# An antibody Fv against an ArsR family regulator

The binder covers a mixed surface on an ArsR family transcriptional regulator from Alphaproteobacteria. Helices present nonpolar side chains and several glutamates, while a neighbouring loop and strands add charges of both signs and a phenylalanine. All structures and binding effects described here are computed, not measured.

Target sequence: MEAQADRSATLLRAMANPQRLRLVCELMAGERGVGELEELTGIRQPALSKELGKLREAGVIEGRRESKAVFYRLIDERVPGIIASLCGREVAPTAAHPRPSPVSERGSVFARIVQKPF

Starting Fv: VH: EVQLVQSGAEVKKPGASVKVSCKASGYTFSRYLMHWVRQAPGQGLEWIGYILPIIDRITYRRKFQGRVTMTADTSTSTVYMELSSLRSEDTAVYYCARSLGKRMYDPFAYWGQGTLVTVSS VL: DVQVTQSPSSLSASVGDRVTITCRSSQSPSYSDAKIYISWYLHKPGKAPQLLIYEASKRASGVPDRFSGSGSGTDFTLTISSLQPEDFATYYCQQRYLDIWTFGQGTKVEIK

Structure prediction before any mutation:
């Protein structure tokens, strides 16, 4: 009971930051390299390594090294459900909203989910 | 065994819309990218976009932005691609394809049989 | 958008020949992460495309050893070391850049 509450609180604190939420959202699509994450999110070094480190220490993501590169993947099985819950409370959209272009799809899944009709 | 089974051939007039389905089986449907690719007669393969069903994450190639809509129904393990404002140039065989694994960069390893869409004027 | 150009557009060859197809991209398929996001596909009329090579040089499961991929920077090559009757098909390279995939225009390999 207490150990599970502590782990849950650790997860929630790790995700309670806009930059870390953006990183989690990009990793929900699958494993990505650090260089790709920098380009997708615009988070520059050393801040990028710092925020990834916080997610790793909280058990949200796991890194692996391949040659000189580092790749991250989402490993906390609760995170997809948390993101879906936050977006599942959206009130039905009223009007059609412009779809983001492929180039401008960087950023949060929240924005796209909020804009979609339910 | 991973299988992707697409809906049957369609004939449409210019200006109409078409909705092609791709029913998946043999894997955890919501956790893999599903891509759409087409080939017009005498042309090469052309990537249209992808959907990740678990969170409705979607990317379209710019040329299709505003005309294509991808959706997923997890209860039936089916993805849909709807293309609107059809033109004769949209005549093609349309394929769904699943990524090899769960890495964002994985190639297209499993393919549906294709759906011929004919737009005749 | 990334442009991907294959060369040649078509070629004629005999069973047993070595065949080389090149793929050029307007943008490097690598980021700072050094992974190469180039794949090769085989496509025959009336059939779905088939994955051959990914990450420039890795053969997909079940793909014969006569198929190999190589290259770096913006230039990549598919080689068929000894062409077999079932290899007459159209070959596509594909580059991934972030969340966008782009196919080359294809190379048709015909029997001489």
């Amino acid at each position: 009971m207490e150990a599970q509450a502590d782990r849950s609180a650790t997860l929630l604190r790790a995700m309670a930051n806009p930059q870390r939420l953006r990183l989690v959202c990009e990793l929900m699509a699958g494993e990505r390299g650090v260089g790709e994450l920098e380009e997708l999110t615009g988070i520059r070094q050393p801040a990028l390594s710092k925020e990834l480190g916080k997610l790793r220490e909280a058990g949200v993501i796991e890194g692996r090294r391949e040659s000189k590169a580092v790749f991250y993947r989402l490993i906390d099985e609760r995170v997809p459900g948390i993101i879906a819950s936050l977006c599942g409370r959206e009130v039905a959209p009223t009007a059609a909203h412009p779809r983001p272009s492929p180039v401008s799809e960087r950023g949060s899944v929240f924005a796209r989910i909020v804009q979609k009709p339910f | 065994e991973v299988q992707l089974v697409q809906s049957g051939a369609e004939v449409k007039k210019p200006g109409a819309s078409v909705k092609v389905s791709c029913k998946a089986s043999g894997y955890t449907f919501s956790r893999y990218l599903m891509h759409w690719v087409r080939q017009a007669p005498g042309q090469g393969l052309e990537w249209i976009g992808y959907i990740l069903p678990i969170i409705d994450r979607i990317t379209y190639r710019r040329k299709f932005q505003g005309r294509v809509t991808m959706t997923a129904d997890t209860s039936t393990s089916t993805v849909y691609m709807e293309l609107s404002s059809l033109r004769s140039e949209d005549t093609a065989v349309y394929y769904c394809a699943r990524s090899l694994g769960k890495r964002m960069y994985d190639p297209f390893a499993y393919w549906g049989q294709g759906t011929l869409v004919t737009v005749s004027s | 958008d990334v442009q991907v150009t294959q060369s040649p557009s078509s070629l004629s060859a005999s069973v047993g020949d070595r065949v080389t197809i090149t793929c050029r991209s307007s943008q490097s398929p690598s980021y700072s992460d050094a992974k190469i996001y180039i794949s090769w596909y085989l496509h025959k009329p009336g059939k779905a495309p088939q994955l051959l090579i990914y990450e420039a040089s890795k053969r997909a499961s079940g793909v014969p050893d006569r198929f190999s991929g190589s290259g770096s920077g913006t230039d990549f090559t598919l080689t068929i070391s000894s062409l077999q009757p079932e290899d007459f098909a159209t070959y596509y390279c594909q580059q991934r850049y972030l969340d966008i995939w782009t196919f080359g225009q294809g190379t048709k390999v015909e029997i001489k």

Binder residues carry H: for the heavy chain or L: for the light chain, and target residues have no prefix. Numbering is sequential along each chain.

## Around Glu26, Arg32 and Glu36

Candidate 1. Where does L:Asp99→Met land relative to the starting design?

Prediction: Far below it. In CDR-L3, L:Asp99 forms a salt bridge with Arg32, despite lying near the like charges of Glu26 and Glu36. With methionine, the binder cannot be placed reliably, which suggests that the bridge outweighs the repulsion. The start remains the running best.

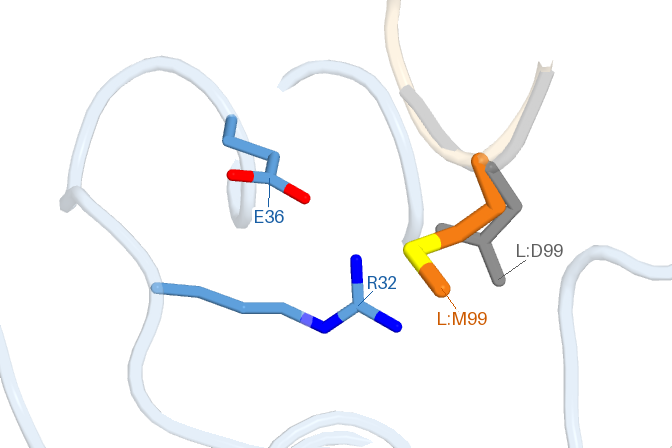
L:Asp99→Met is overlaid on the earlier pose near Arg32 and Glu36, with the old side chain gray, the new one orange and target residues blue. Only one of the repeated predictions is pictured each time, with dashes for its possible hydrogen bonds; some don't hold up in repeat predictions, and the text doesn't count them.

Candidate 2. Should H:Met104→Leu bind worse than the running best?

Prediction: Yes, it is expected to bind worse. In CDR-H3, methionine lies against Ala29, Gly30 and Arg32 and makes a backbone hydrogen bond with Glu31. Leucine, in a shifted pose, packs and hydrogen-bonds only with Ala29. A flexible, unbranched chain probably follows this loop better, and methionine stays.

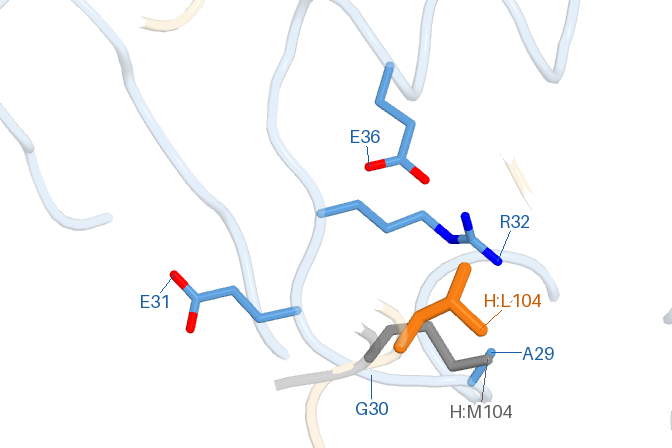
H:Met104→Leu is shown beside Ala29, Gly30, Glu31 and Arg32.

Candidate 3. Is the L:Tyr31→Arg variant a stronger or weaker binder than the running best?

Prediction: Stronger, as modelled. The CDR-L1 tyrosine rests on Glu36, whereas arginine has no lasting contact once the pose adjusts. Positive charge may suit the acidic neighbourhood, but no direct contact explains the gain. This becomes the running best.

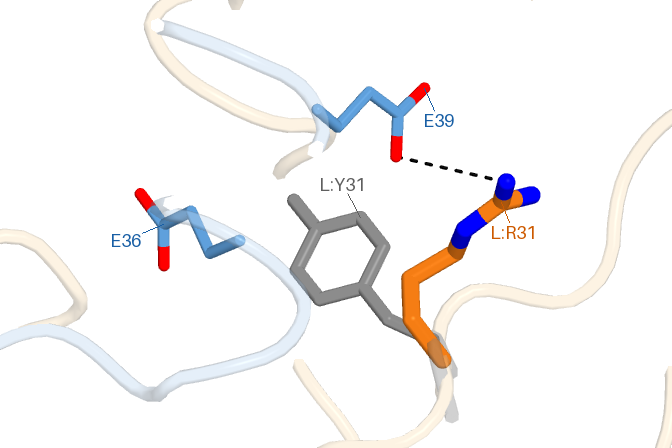
L:Tyr31→Arg is shown near Glu36 and Glu39.

Candidate 4. What happens to binding with H:Arg57→Met?

Prediction: It is expected to fall sharply. This CDR-H2 arginine pairs with Glu26, although it also sits near Arg32. The variant yields no dependable pose, so in this background the salt bridge may help position the binder. The mutation is dropped.

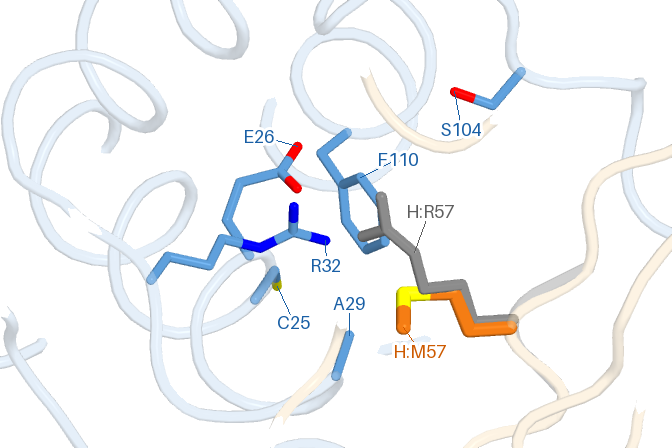
H:Arg57→Met is overlaid on the earlier pose near Cys25, Glu26, Ala29 and Arg32.

Candidate 5. Would L:Tyr37→Asn make binding worse or better?

Prediction: Far better, by computation. The CDR-L1 tyrosine only grazes Glu36 and Phe71, and asparagine holds no contact. The pose moves: L:Ile36 now meets Phe71 and L:Tyr97 leans on Glu39. L:Lys35 loses its Glu66 salt bridge and Phe71 contact but escapes the like charge of Arg64. Removing the ring may let its neighbours settle. This is the new running best.

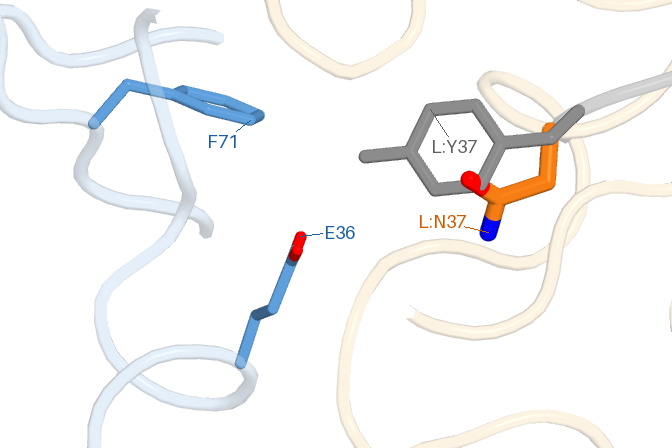
L:Tyr37→Asn is shown with Glu36 and Phe71.

## The helices bearing Glu26 and Glu39

Candidate 6. Where does H:Arg57→Met with L:Arg96→Tyr land relative to the running best?

Prediction: Far below it. H:Arg57 bridges to Glu26, touches Ala29 and hydrogen-bonds to the Cys25 backbone, while L:Arg96 in CDR-L3 bridges to Glu36. Without them, no reliable pose emerges. Losing both charge pairs is a plausible cause, though their shares cannot be separated. Both arginines stay.

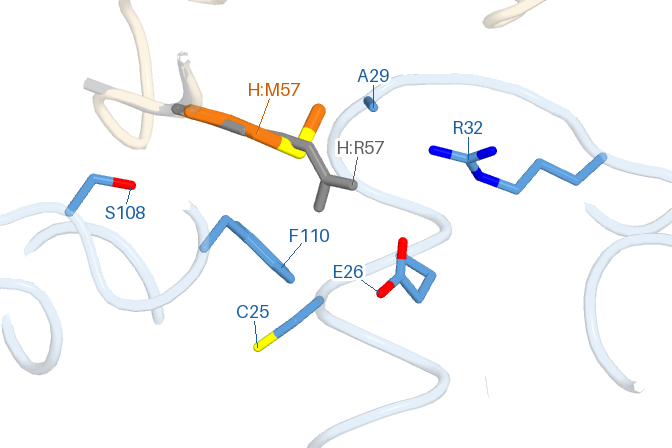
H:Arg57→Met is superimposed on the earlier pose beside Cys25, Glu26 and Ala29.

Candidate 7. Should H:Arg57→Met alone bind worse than the present running best?

Prediction: Yes, its computed binding is far worse. The contacts with Cys25, Glu26 and Ala29 again give way to an uncertain pose. L:Asn37 apparently does not compensate, and the mutation is set aside.

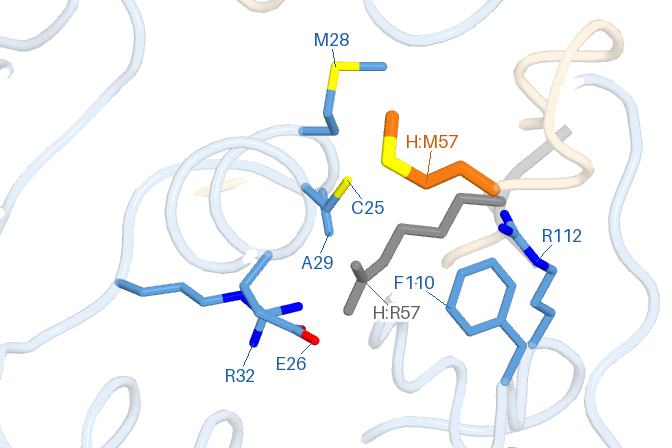
H:Arg57→Met is shown with Cys25, Glu26, Met28 and Ala29.

Candidate 8. Is the variant with L:Arg96→Ile and L:Tyr97→Leu stronger or weaker?

Prediction: Much weaker, as modelled. The arginine's salt bridge to Glu36 disappears, as do the tyrosine's hydrogen bond and packing with Glu39. Neither replacement keeps a contact in the altered pose. Aliphatic groups seem poor partners for these carboxylates, though either mutation could dominate. Neither is kept.

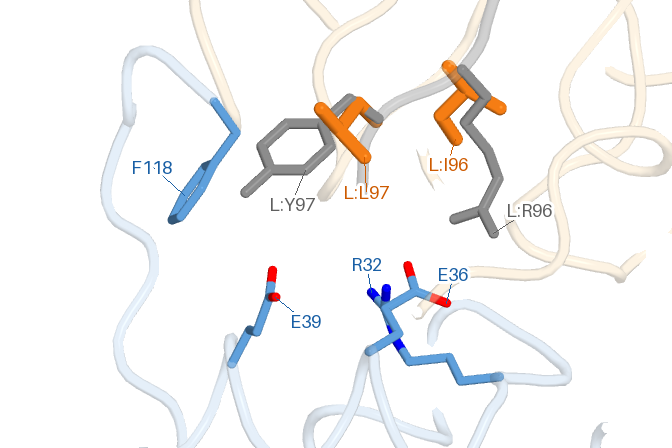
L:Arg96→Ile and L:Tyr97→Leu are shown with Arg32, Glu36, Glu39 and Phe118.

Candidate 9. What happens to binding with H:Arg57→Met and H:Thr59→Val?

Prediction: It is expected to drop steeply. H:Thr59 in CDR-H2 only brushes Val114, and the double mutant has no trustworthy pose. Losing the arginine alone does comparable harm, so valine's effect is unclear. The running best stands.

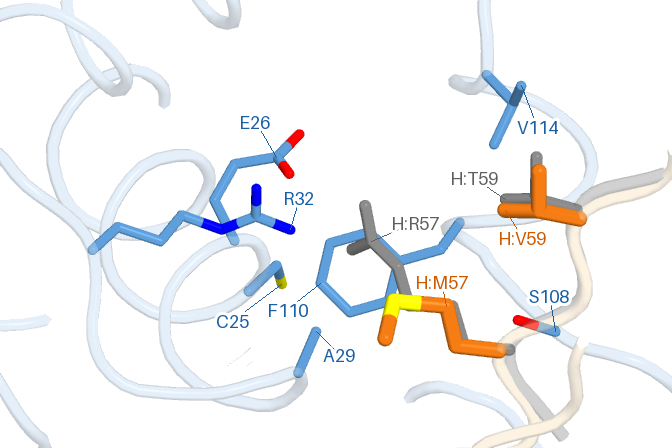
H:Arg57→Met and H:Thr59→Val are overlaid on the earlier pose near Glu26, Ala29 and Val114.

## Pro80 and the stretch from Cys25 to Arg32

Candidate 10. Would H:Ile54→Tyr make binding worse or better?

Prediction: Worse, by computation. Both side chains reach Pro80 from CDR-H2, but with tyrosine the pose changes, parting H:Arg31 from Pro80 and H:Ile55 from Ile83. The larger ring may displace its neighbours. Isoleucine stays.

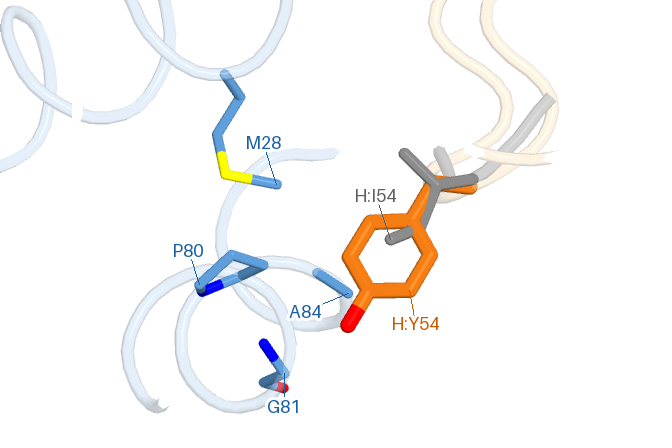
H:Ile54→Tyr is shown with Met28, Pro80, Gly81 and Ala84.

Candidate 11. Where does H:Met104→Gly with L:Arg96→Val land relative to the running best?

Prediction: Far below it. Glycine keeps the backbone hydrogen bond to Glu31 but has no side chain to cover Ala29, Gly30 and Arg32. Valine cannot bridge to Glu36, and L:Tyr97 loses its packing against Glu39 as the binder moves. Both mutations may contribute, and neither is carried forward.

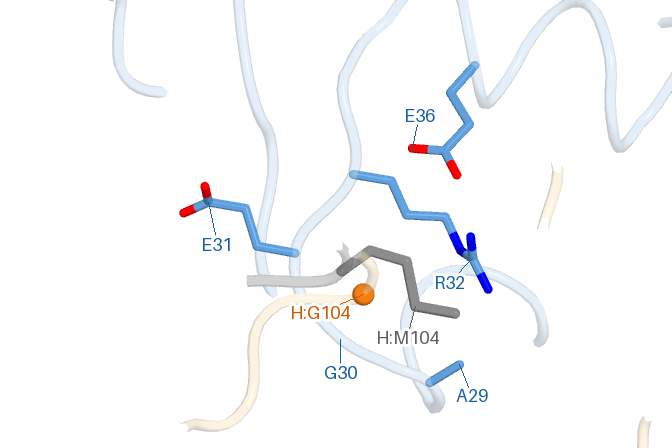
H:Met104→Gly is shown beside Ala29, Gly30, Glu31 and Arg32.

Candidate 12. Should H:Arg57→Met with H:Ser99→Leu bind worse than the running best?

Prediction: No, it is expected to bind better. Methionine gives up the Glu26 salt bridge and Cys25 hydrogen bond, and only skims Cys25, Met28 and Ala29. At H:99 in CDR-H3, neither serine nor leucine holds a target contact. Yet leucine is the only difference from candidate 7, so it accounts for the reversal. The pose shifts, and leucine may reshape the loop, though the contacts do not show how. Both mutations enter the running best.

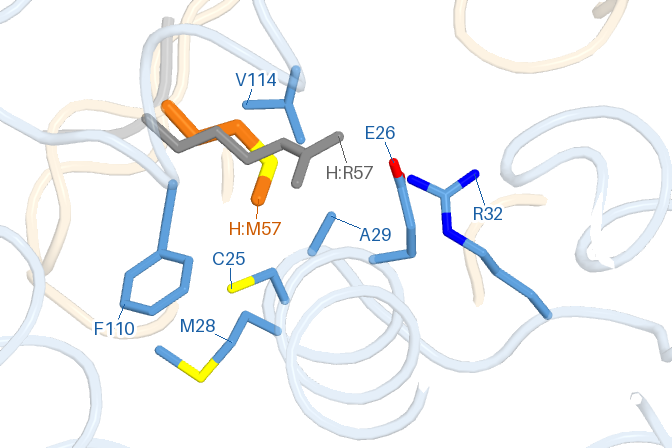
H:Arg57→Met is shown among Cys25, Glu26, Met28 and Ala29.

Candidate 13. On this background, is H:Ile54→Tyr stronger or weaker?

Prediction: Much weaker, as modelled. Tyrosine again retains Pro80 and alters the pose, this time breaking the salt bridge from H:Arg31 to Glu77. Extra bulk here seems to disturb nearby contacts, so isoleucine remains.

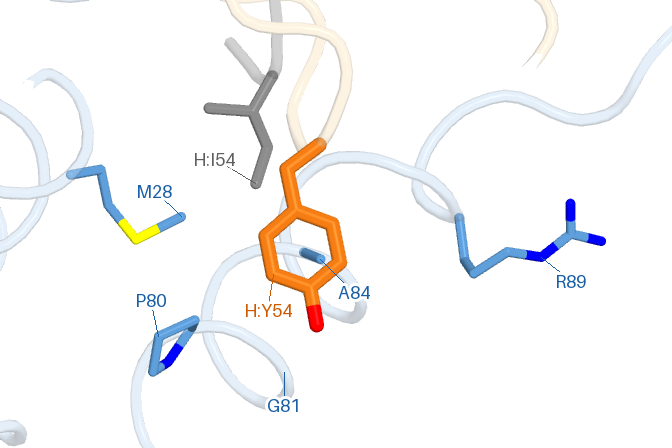
H:Ile54→Tyr is shown near Met28, Pro80, Ala84 and Arg89.

Candidate 14. What happens to binding with H:Met57→Arg?

Prediction: It is expected to stay about the same. In a shifted pose, arginine trades methionine's light contacts for the Glu26 salt bridge, the Cys25 hydrogen bond and packing on Glu26 and Ala29. Repulsion from Arg32 and the cost of shedding water may offset these. With H:Leu99 present either residue serves, and the running best keeps methionine.

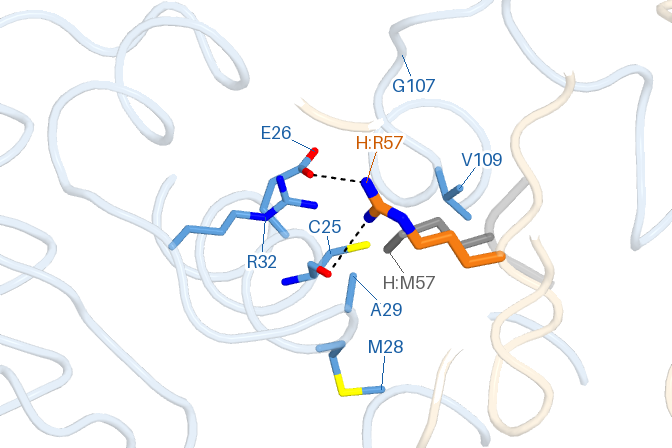
H:Met57→Arg is shown with Cys25, Glu26, Ala29 and Arg32.

Candidate 15. Would H:Arg103→Tyr with H:Met104→Asp make binding worse or better?

Prediction: Far worse, by computation. In CDR-H3, tyrosine touches Glu31 and Arg73 but lacks arginine's salt bridge to Glu31, and aspartate loses all of methionine's contacts. As the binder moves, H:Tyr105 loses its hydrogen bonds to Glu31 and Arg64, and L:Ile36 leaves Phe71, although H:Gln65 reaches Ile113. A more negative loop probably suits Glu31 poorly, but neither mutation is isolated. Both are discarded.

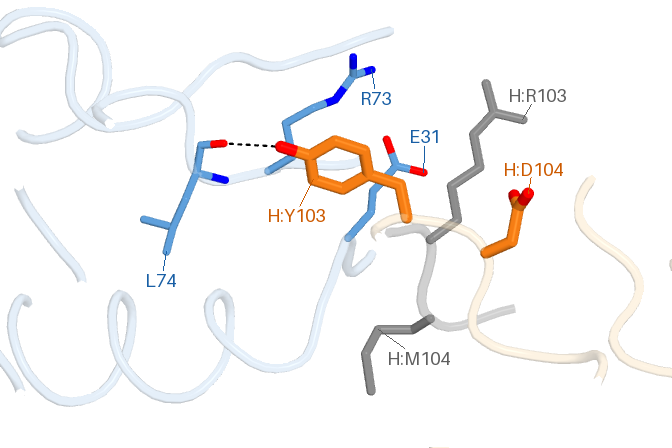
H:Arg103→Tyr and H:Met104→Asp are shown near Glu31, Arg73 and Leu74, with the old binder overlaid on the new pose.

## The whole interface

Candidate 12 is the overall best, with a confidently modelled interface and predicted binding far better than the start. It carries H:Arg57→Met, H:Ser99→Leu, L:Tyr31→Arg and L:Tyr37→Asn.

Final Fv: VH: EVQLVQSGAEVKKPGASVKVSCKASGYTFSRYLMHWVRQAPGQGLEWIGYILPIIDMITYRRKFQGRVTMTADTSTSTVYMELSSLRSEDTAVYYCARLLGKRMYDPFAYWGQGTLVTVSS VL: DVQVTQSPSSLSASVGDRVTITCRSSQSPSRSDAKINISWYLHKPGKAPQLLIYEASKRASGVPDRFSGSGSGTDFTLTISSLQPEDFATYYCQQRYLDIWTFGQGTKVEIK

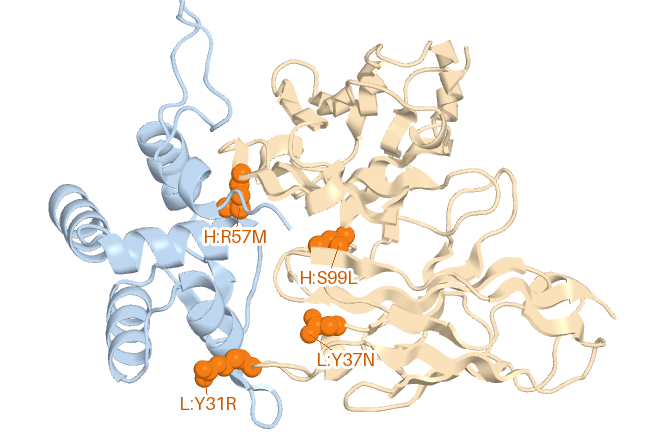
The final complex shows the target in pale blue, the binder in pale orange and the side chains that differ from the start as orange spheres.

The predictions favor complementary polar groups in CDR-L3: L:Asp99 against Arg32, L:Arg96 against Glu36 and L:Tyr97 against Glu39, though the last two are changed only in combinations. In CDR-H3 they favor flexible H:Met104 across Ala29, Gly30 and Arg32, with H:Arg103 and H:Tyr105 engaging Glu31. Nonpolar H:Ile54 suits Pro80, while the untested H:Leu52 and H:Ile55 cover the adjoining patch around Met28.

The favored mutations make little direct contact: arginine at L:31, the smaller asparagine at L:37 and leucine at H:99. Position H:57 accepts methionine only alongside that leucine and otherwise prefers arginine. The predictions argue against tyrosine at H:54, shorter or branched side chains at H:104, and nonpolar replacements for the charged residues of CDR-L3.